Substitutions in a Minibinder Against a BLUF Domain Protein

The surface that this binder covers, on a BLUF domain-containing protein from Rhodospirillales, takes in exposed strand edges, neighbouring helices and several loops. It offers backbone groups for hydrogen bonding, patches of nonpolar side chains and scattered charges.

Target sequence: MFKFILYISKVSEQCDDRQMTNILVTSRSNNARNAVTGMLVRSDSAFLQYIEGSEETIDKLFWTIERDKRHHSVKTITDGLIEDRVFFDWEMGFANEANLQPLQWKWQLDKISMFSLADNASDCLDFVKAFLATPDLAHNLPAT

Starting binder, 64 residues: MKREDFTPLLTMLIMQKGREILKVLFKDKNGKEQLYAKELKPGEPVTEELIEEVFDMGVEAANQ

Folding the sequences together gives this model.
Amino acid sequence: MFKFILYISKVSEQCDDRQMTNILVTSRSNNARNAVTGMLVRSDSAFLQYIEGSEETIDKLFWTIERDKRHHSVKTITDGLIEDRVFFDWEMGFANEANLQPLQWKWQLDKISMFSLADNASDCLDFVKAFLATPDLAHNLPAT
Amino acid sequence: MKREDFTPLLTMLIMQKGREILKVLFKDKNGKEQLYAKELKPGEPVTEELIEEVFDMGVEAANQ
Repeated sequence: MFKFILYISKVSEQCDDRQMTNILVTSRSNNARNAVTGMLVRSDSAFLQYIEGSEETIDKLFWTIERDKRHHSVKTITDGLIEDRVFFDWEMGFANEANLQPLQWKWQLDKISMFSLADNASDCLDFVKAFLATPDLAHNLPAT
Repeated sequence: MKREDFTPLLTMLIMQKGREILKVLFKDKNGKEQLYAKELKPGEPVTEELIEEVFDMGVEAANQ
């Protein structure tokens, strides 16, 4: 079983674009090779991140993410347990496609698949806009 | 079109088994949205300079 977390956060006012990138790069250190798979989306002032891996690895990483002063207003959109990782081997997914059945939230990720979003610019932008415009998410983002 | 005619919209990092893919979503003056991707070397750091390089490559590809 693997754990996943999809979260959104705001960049701290003291943080410039270089620090935003460094926050996310630090989270994917080479010391955790293949330990974390997923997708990170960065806009002007916010991060949307999906992470998946072993429960221990994801819990430890998220604890670090929540305490990083370079961003704030970290809000979990959804989390849970999955039998197989979504991003582990997607392009070679002929071996893994059949193993996505246990995902309770898969209708959101499977229908709009992070890889499909990455392959279609219009759908990717619409997906991110929908997440950023959601009323619950707006409480954690700048008003503009 | 010149580089300044394009606007970066989003940066995406996809982390797979042993692979990392950096994608930049951008648009031109006319609002045409395009996506350009670069597979990163193992251990290649994701810096602002790299993100700008991938954007520049995307602009060049869009002008072809």

All structures here are computed rather than measured, as is every verdict on whether binding rises, falls or holds. Each step makes substitutions in the parent, meaning the best design so far, and only an improvement is carried forward.

Step 1. Problem: Do L10Y and E44S impair binding to the target? Solution: Yes, predicted binding is severely impaired. In the parent, L10 on the first strand rests against target V41 and S43, while loop residue E44 hydrogen-bonds through its backbone to target R28. The variant cannot be placed reliably. Serine could make the same backbone bond, so crowding by tyrosine is a plausible cause, but neither substitution is tested alone.

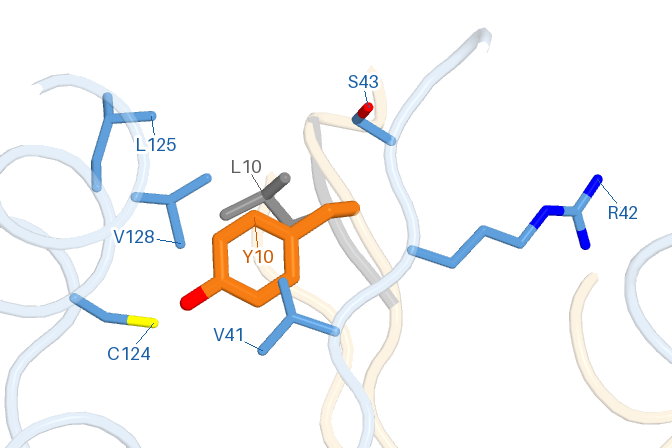
L10Y near target V41, R42 and S43, with the variant laid onto the parent's pose, the old side chain gray, the new one orange and target residues blue. In every panel, a dashed line is a polar contact in that particular model; some don't hold up in repeat predictions, and the text doesn't count them.

Step 2. Problem: Suppose M15R is introduced. What happens to binding? Solution: It probably weakens greatly. Binder M15, on the first strand, contacts target R28, T37 and G38 and pairs its backbone with G38. With arginine, no dependable complex emerges. A positive charge seems ill suited to a close-packed site beside target R28.

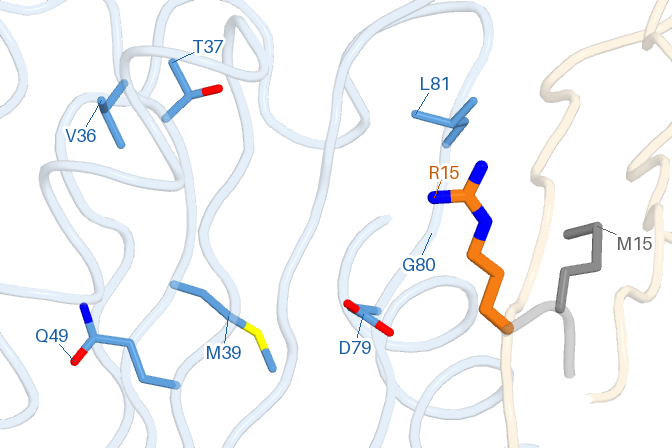
M15R with target V36, T37, M39 and Q49.

Step 3. Problem: Does the variant with E20N and G43D bind less well than the parent? Solution: Yes, far less well by prediction. Binder loop residue E20 forms a salt bridge with target R28, whereas binder G43, in another loop, makes no lasting contact. The variant's position is uncertain. Neutral asparagine cannot keep the charge pair, and replacing glycine may strain its loop, so either could be responsible.

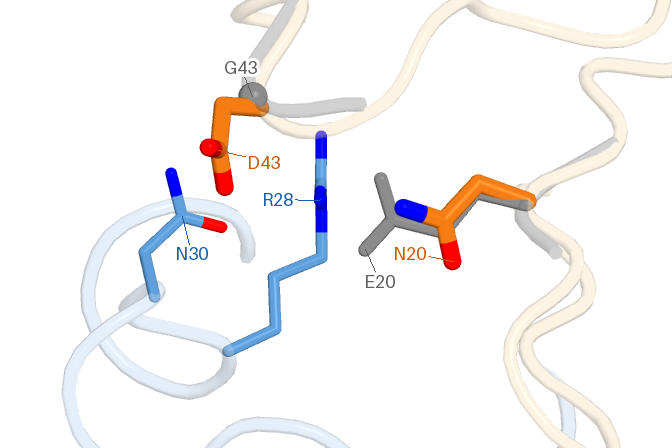
E20N and G43D laid onto the parent's pose, with target R28 and N30.

Step 4. Problem: Is E33V likely to hurt the interaction? Solution: No, it probably stays about the same, and the parent is kept. Binder E33, on the third strand, has no stable partner, and valine only grazes target E97, L100, Q104 and L109. The binder shifts, bringing its V46 against target L24 but losing hydrogen bonds to target F88 and N34. These changes may offset each other.

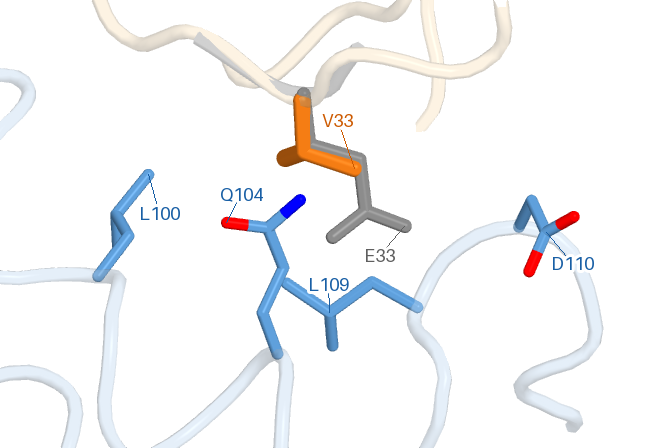
E33V near target L100, Q104 and L109, with the parent laid onto the new pose.

Step 5. Problem: Do E33Q and K38Y hurt binding? Solution: No, they are predicted to help, and both enter the parent. On the third strand, binder Q33 now hydrogen-bonds to the backbone of target L109, while position 38 has no persistent contact before or after. Binder L13, Q16 and L25 gain contacts with target L24, F87 and L109 respectively, though some others lapse. Glutamine's side chain can donate a hydrogen bond, unlike glutamate's or valine's, which may explain the gain, but K38Y could contribute too.

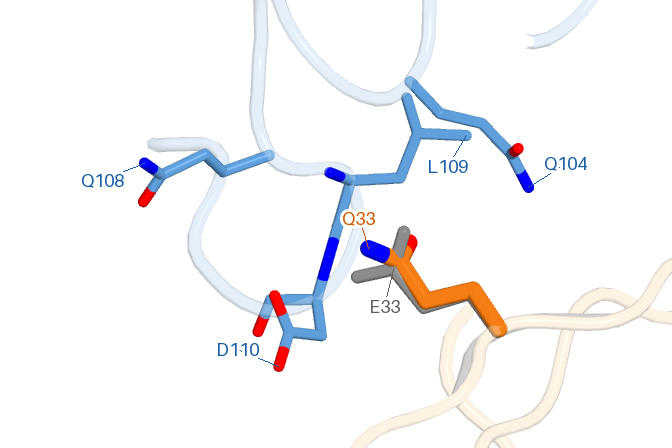
E33Q near target Q108, L109 and D110, with the previous parent laid onto the new pose.

Step 6. Problem: Do Q16R and A61G enhance affinity over the parent? Solution: No, predicted affinity is comparable, so neither is kept. Binder loop residue Q16 contacts target F87 and bonds to the backbone of W90. Arginine stretches along target F87, F88, D89 and F94 and forms a salt bridge with E91. Binder helix position 61 stays marginal either way. The added contacts bring no net gain, perhaps because an exposed charge pair competes with water.

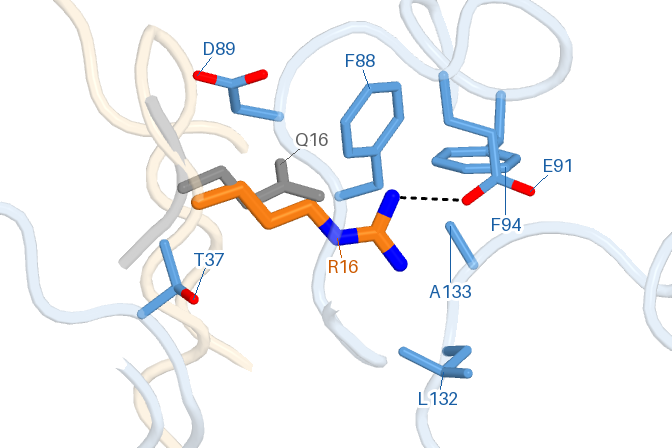
Q16R with target F88, D89, E91 and F94.

Step 7. Problem: Does Q34Y impair binding? Solution: No, modelled binding is left intact, and the parent stands. Binder Q34, on the third strand, lies against target L137, whereas tyrosine finds no regular partner. Elsewhere, contacts form with target F94 and W105 while others with L24, M92 and L109 disappear, apparently an even trade.

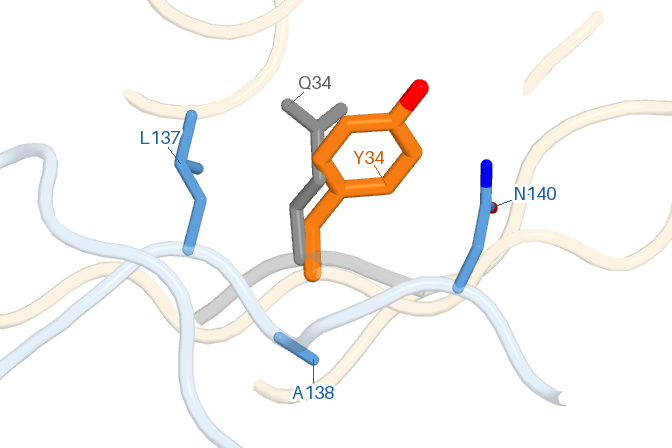
Q34Y with target L137, A138 and N140.

Step 8. Problem: Suppose R19M and K23Q are introduced. What happens to binding? Solution: It is expected to weaken sharply. Binder R19, in a loop, hydrogen-bonds to the backbone of target W90, and binder K23, on the second strand, to that of target F131. The variant has no trustworthy placement. Methionine cannot replace arginine as a donor, and glutamine is shorter than lysine and uncharged, so either loss may matter.

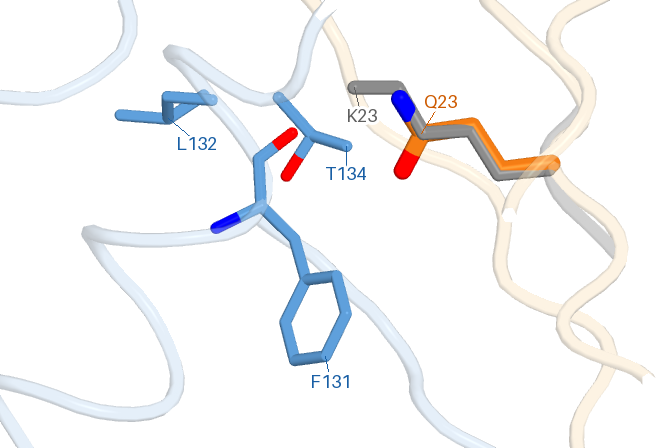
K23Q laid onto the parent's pose, with target F131, L132 and T134.

Step 9. Problem: Does the variant with M15F and E20R bind less well than the parent? Solution: Yes, it is predicted to bind much less well. In the parent, M15 touches target N31 and pairs with the G38 backbone, while binder E20 holds its salt bridge to target R28. No convincing arrangement is found afterwards. Arginine would turn that attraction into repulsion, and a rigid ring may not fit where flexible methionine does, but the effects cannot be separated.

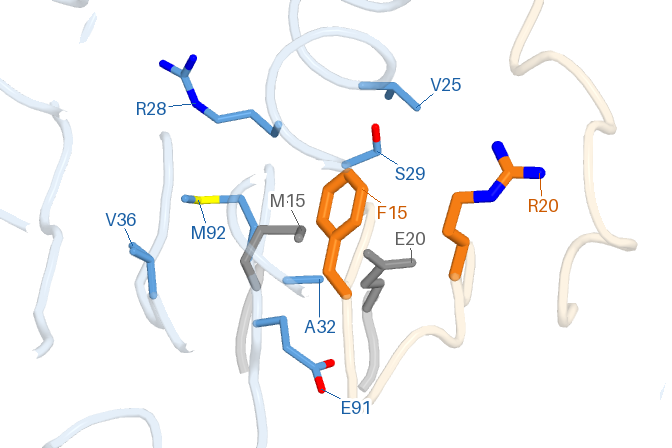
M15F and E20R with target V25, R28, A32 and V36.

Step 10. Problem: Are M12G and Q34Y likely to hurt the interaction? Solution: No, they are expected to help, and both are carried forward. Binder M12, on the first strand, presses against target V41 and F131, which glycine only skims. Binder residue 34 leaves target L137 for L100 and P102, good nonpolar partners for a ring, and binder L10 gains target M114 and F127. Since Q34Y alone is neutral in the same parent, M12G makes the difference, at least alongside tyrosine. Removing its bulk may let the binder settle differently.

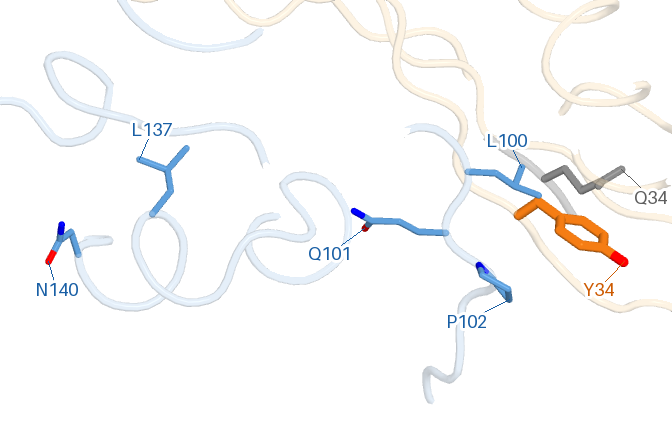
Q34Y with target L100, Q101, P102 and L137.

Step 11. Problem: Does binding suffer with R19E and L40F? Solution: No, the pair is computed to be essentially neutral and is not kept. Both lie in binder loops. R19 now only brushes the target, as does glutamate, which may be why reversing the charge is tolerated. Phenylalanine meets target R28 more fully than leucine does, without evident benefit.

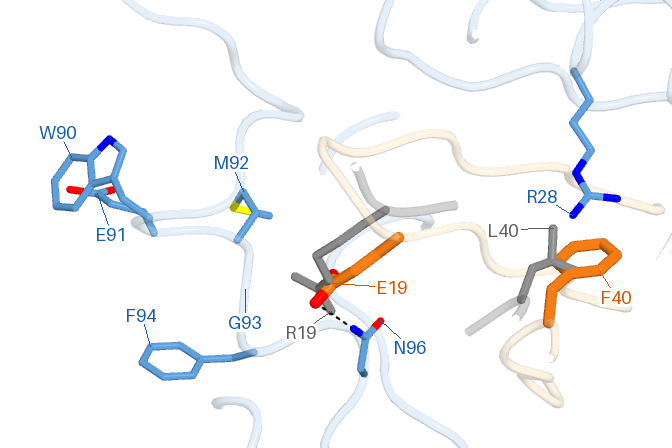
R19E and L40F with target R28, W90, M92 and G93.

Step 12. Problem: Does Q16Y enhance affinity over the parent? Solution: No, predicted affinity is diminished. Tyrosine keeps this binder loop's contact with target F87 and adds L137, while binder I14 gains target M39. These contacts do not explain the decline, though a rigid ring might suit the loop less well than flexible glutamine or arginine.

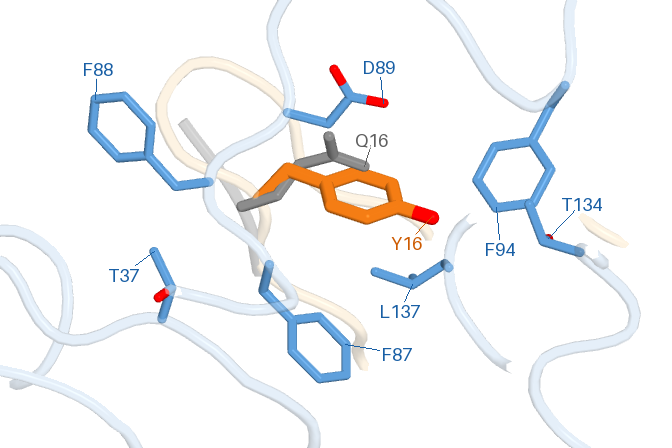
Q16Y with target F87, F88 and L137.

Step 13. Problem: Do L13W and L35Y impair binding? Solution: Yes, computed binding is badly impaired. On the binder's first strand, W13 keeps leucine's contact with target R28 and backbone bond to target L40, and adds S27. On the third strand, binder L35 pairs with the backbone of target Q101 and nestles against L103 and F131. Tyrosine retains L103 and reaches A133, but loses F131 and the pairing. Larger rings may pry the strands away from the target, although neither substitution is isolated.

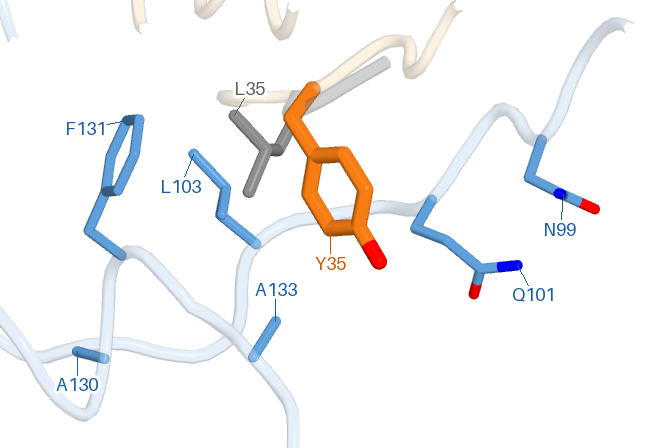
L35Y with target Q101, L103, F131 and A133.

Step 14. Problem: Suppose E20D is introduced. What happens to binding? Solution: It is predicted to improve, and D20 joins the parent. Like glutamate, aspartate in this loop lies against target R28 and forms the salt bridge. Binder L13 gains target L24 and binder L40 gains target R28, while some contacts with target P102, L103 and W105 fade. The shorter acid may hold the same charge pair with less flexibility, or draw this side of the binder closer.

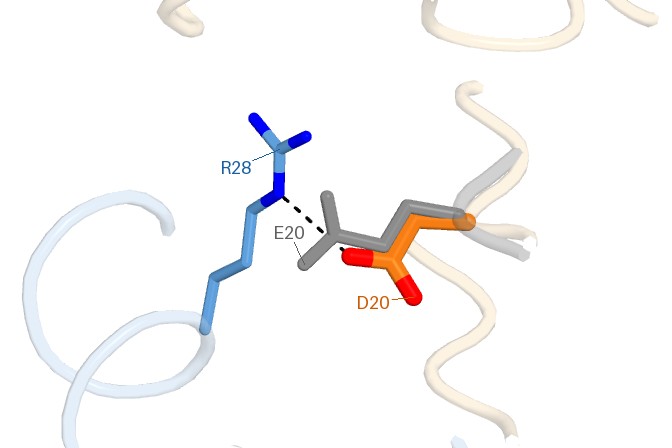
E20D with target R28.

Step 15. Problem: Does the variant with L13D and K27H bind less well than the parent? Solution: Yes, far less well in the prediction. Binder L13 sits against target L24 and R28, and binder K27, on the second strand, forms a salt bridge with target D110. The variant finds no reliable position. Aspartate would put a charge where nonpolar packing is, and the shorter, mostly neutral histidine would probably lose the bridge. Both could contribute.

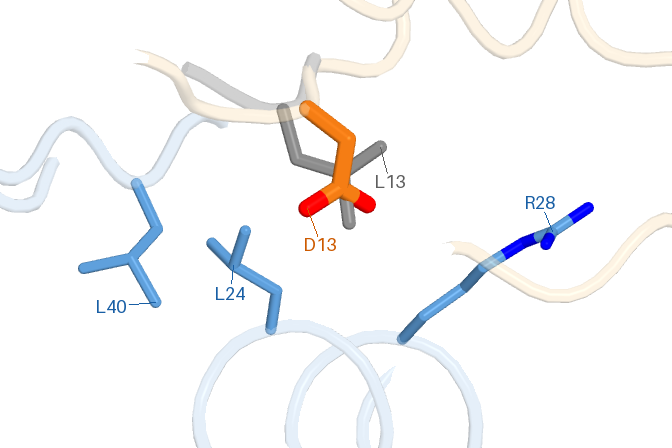
L13D laid onto the parent's pose, with target L24, R28 and L40.

Step 16. Problem: Are Q16I and E44D likely to hurt the interaction? Solution: No, it probably stays the same, and the parent is unchanged. Isoleucine in the binder loop keeps contact with target F87 and W90 and adds F88. Binder residue 44 still bonds to target R28 through its backbone, which plausibly makes its side chain length unimportant.

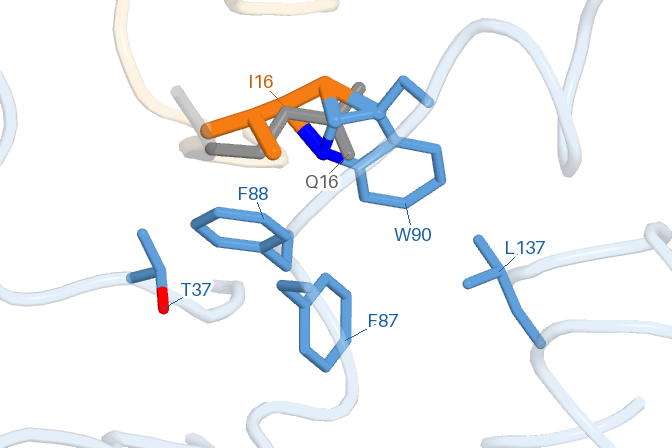
Q16I with target F87, F88 and W90.

Step 17. Problem: Does L40Y in the binder hurt binding? Solution: Yes, predicted binding suffers. Both side chains at this loop position lean on target R28. Contacts with target P102, L103 and W105 return, but binder L13 loses target L24, undoing much of the rearrangement seen with E20D. Phenylalanine is tolerated in step 11, so the hydroxyl may be at fault, but that variant has another parent and a second substitution.

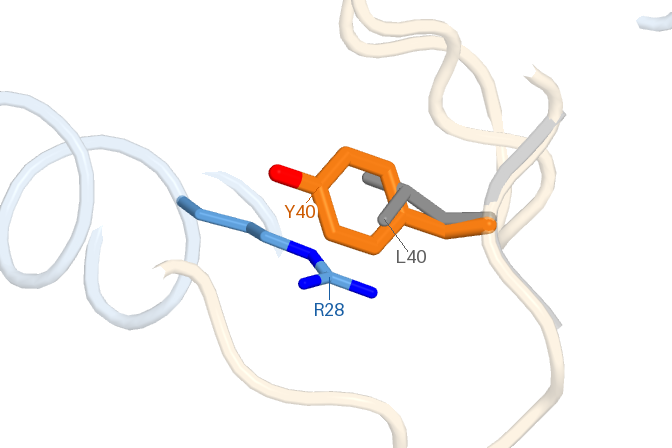
Binder L40Y with target R28.

Step 18. Problem: Do L9R and E48Q enhance affinity over the parent? Solution: No, modelled affinity is diminished. On the binder's first strand, position 9 exchanges nonpolar contact with target L109 for a salt bridge to D110. In the binder's helix, position 48 exchanges packing against target T21 for a hydrogen bond to it. The new polar bonds may not repay the lost packing, though which substitution costs more is unknown.

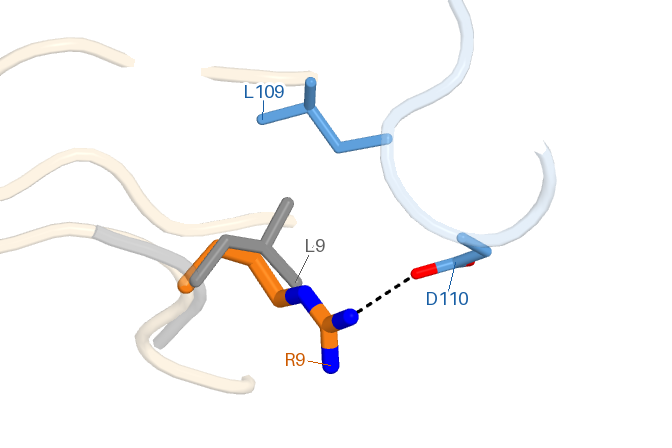
L9R with target L109 and D110.

The best design overall comes from step 14. It carries M12G, E20D, E33Q, Q34Y and K38Y, has a confidently modelled interface, and is predicted to bind far better than the start.

Final sequence: MKREDFTPLLTGLIMQKGRDILKVLFKDKNGKQYLYAYELKPGEPVTEELIEEVFDMGVEAANQ

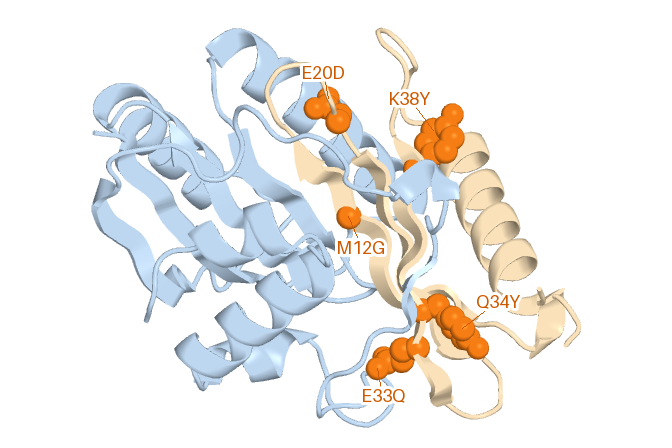
The whole final complex, with the target pale blue, the binder pale orange and side chains that differ from the start as orange spheres.

What does this target want from a binder? The predictions favor backbone pairing along two stretches. Binder T11, L13 and M15 pair with target R42, L40 and G38, and binder Q33, L35 and A37 with target L103, Q101 and N99. Around these they favor moderately sized nonpolar side chains: leucine at binder positions 9, 10, 13 and 35, and methionine at 15. Glycine at 12 is favored together with tyrosine at 34, and glutamine at 33 together with tyrosine at 38.

The predictions also favor an acid at binder position 20 facing target R28, with aspartate ahead of glutamate. Less certainly, they support keeping binder K23 by the backbone of target F131 and binder K27 by target D110. They disfavor arginine at binder position 15 and tyrosine at 16 or 40. On the weaker evidence of paired substitutions, they also disfavor aromatic rings at 10, 13, 15 and 35, arginine at 9, aspartate at 13, and loss of the acid at 20.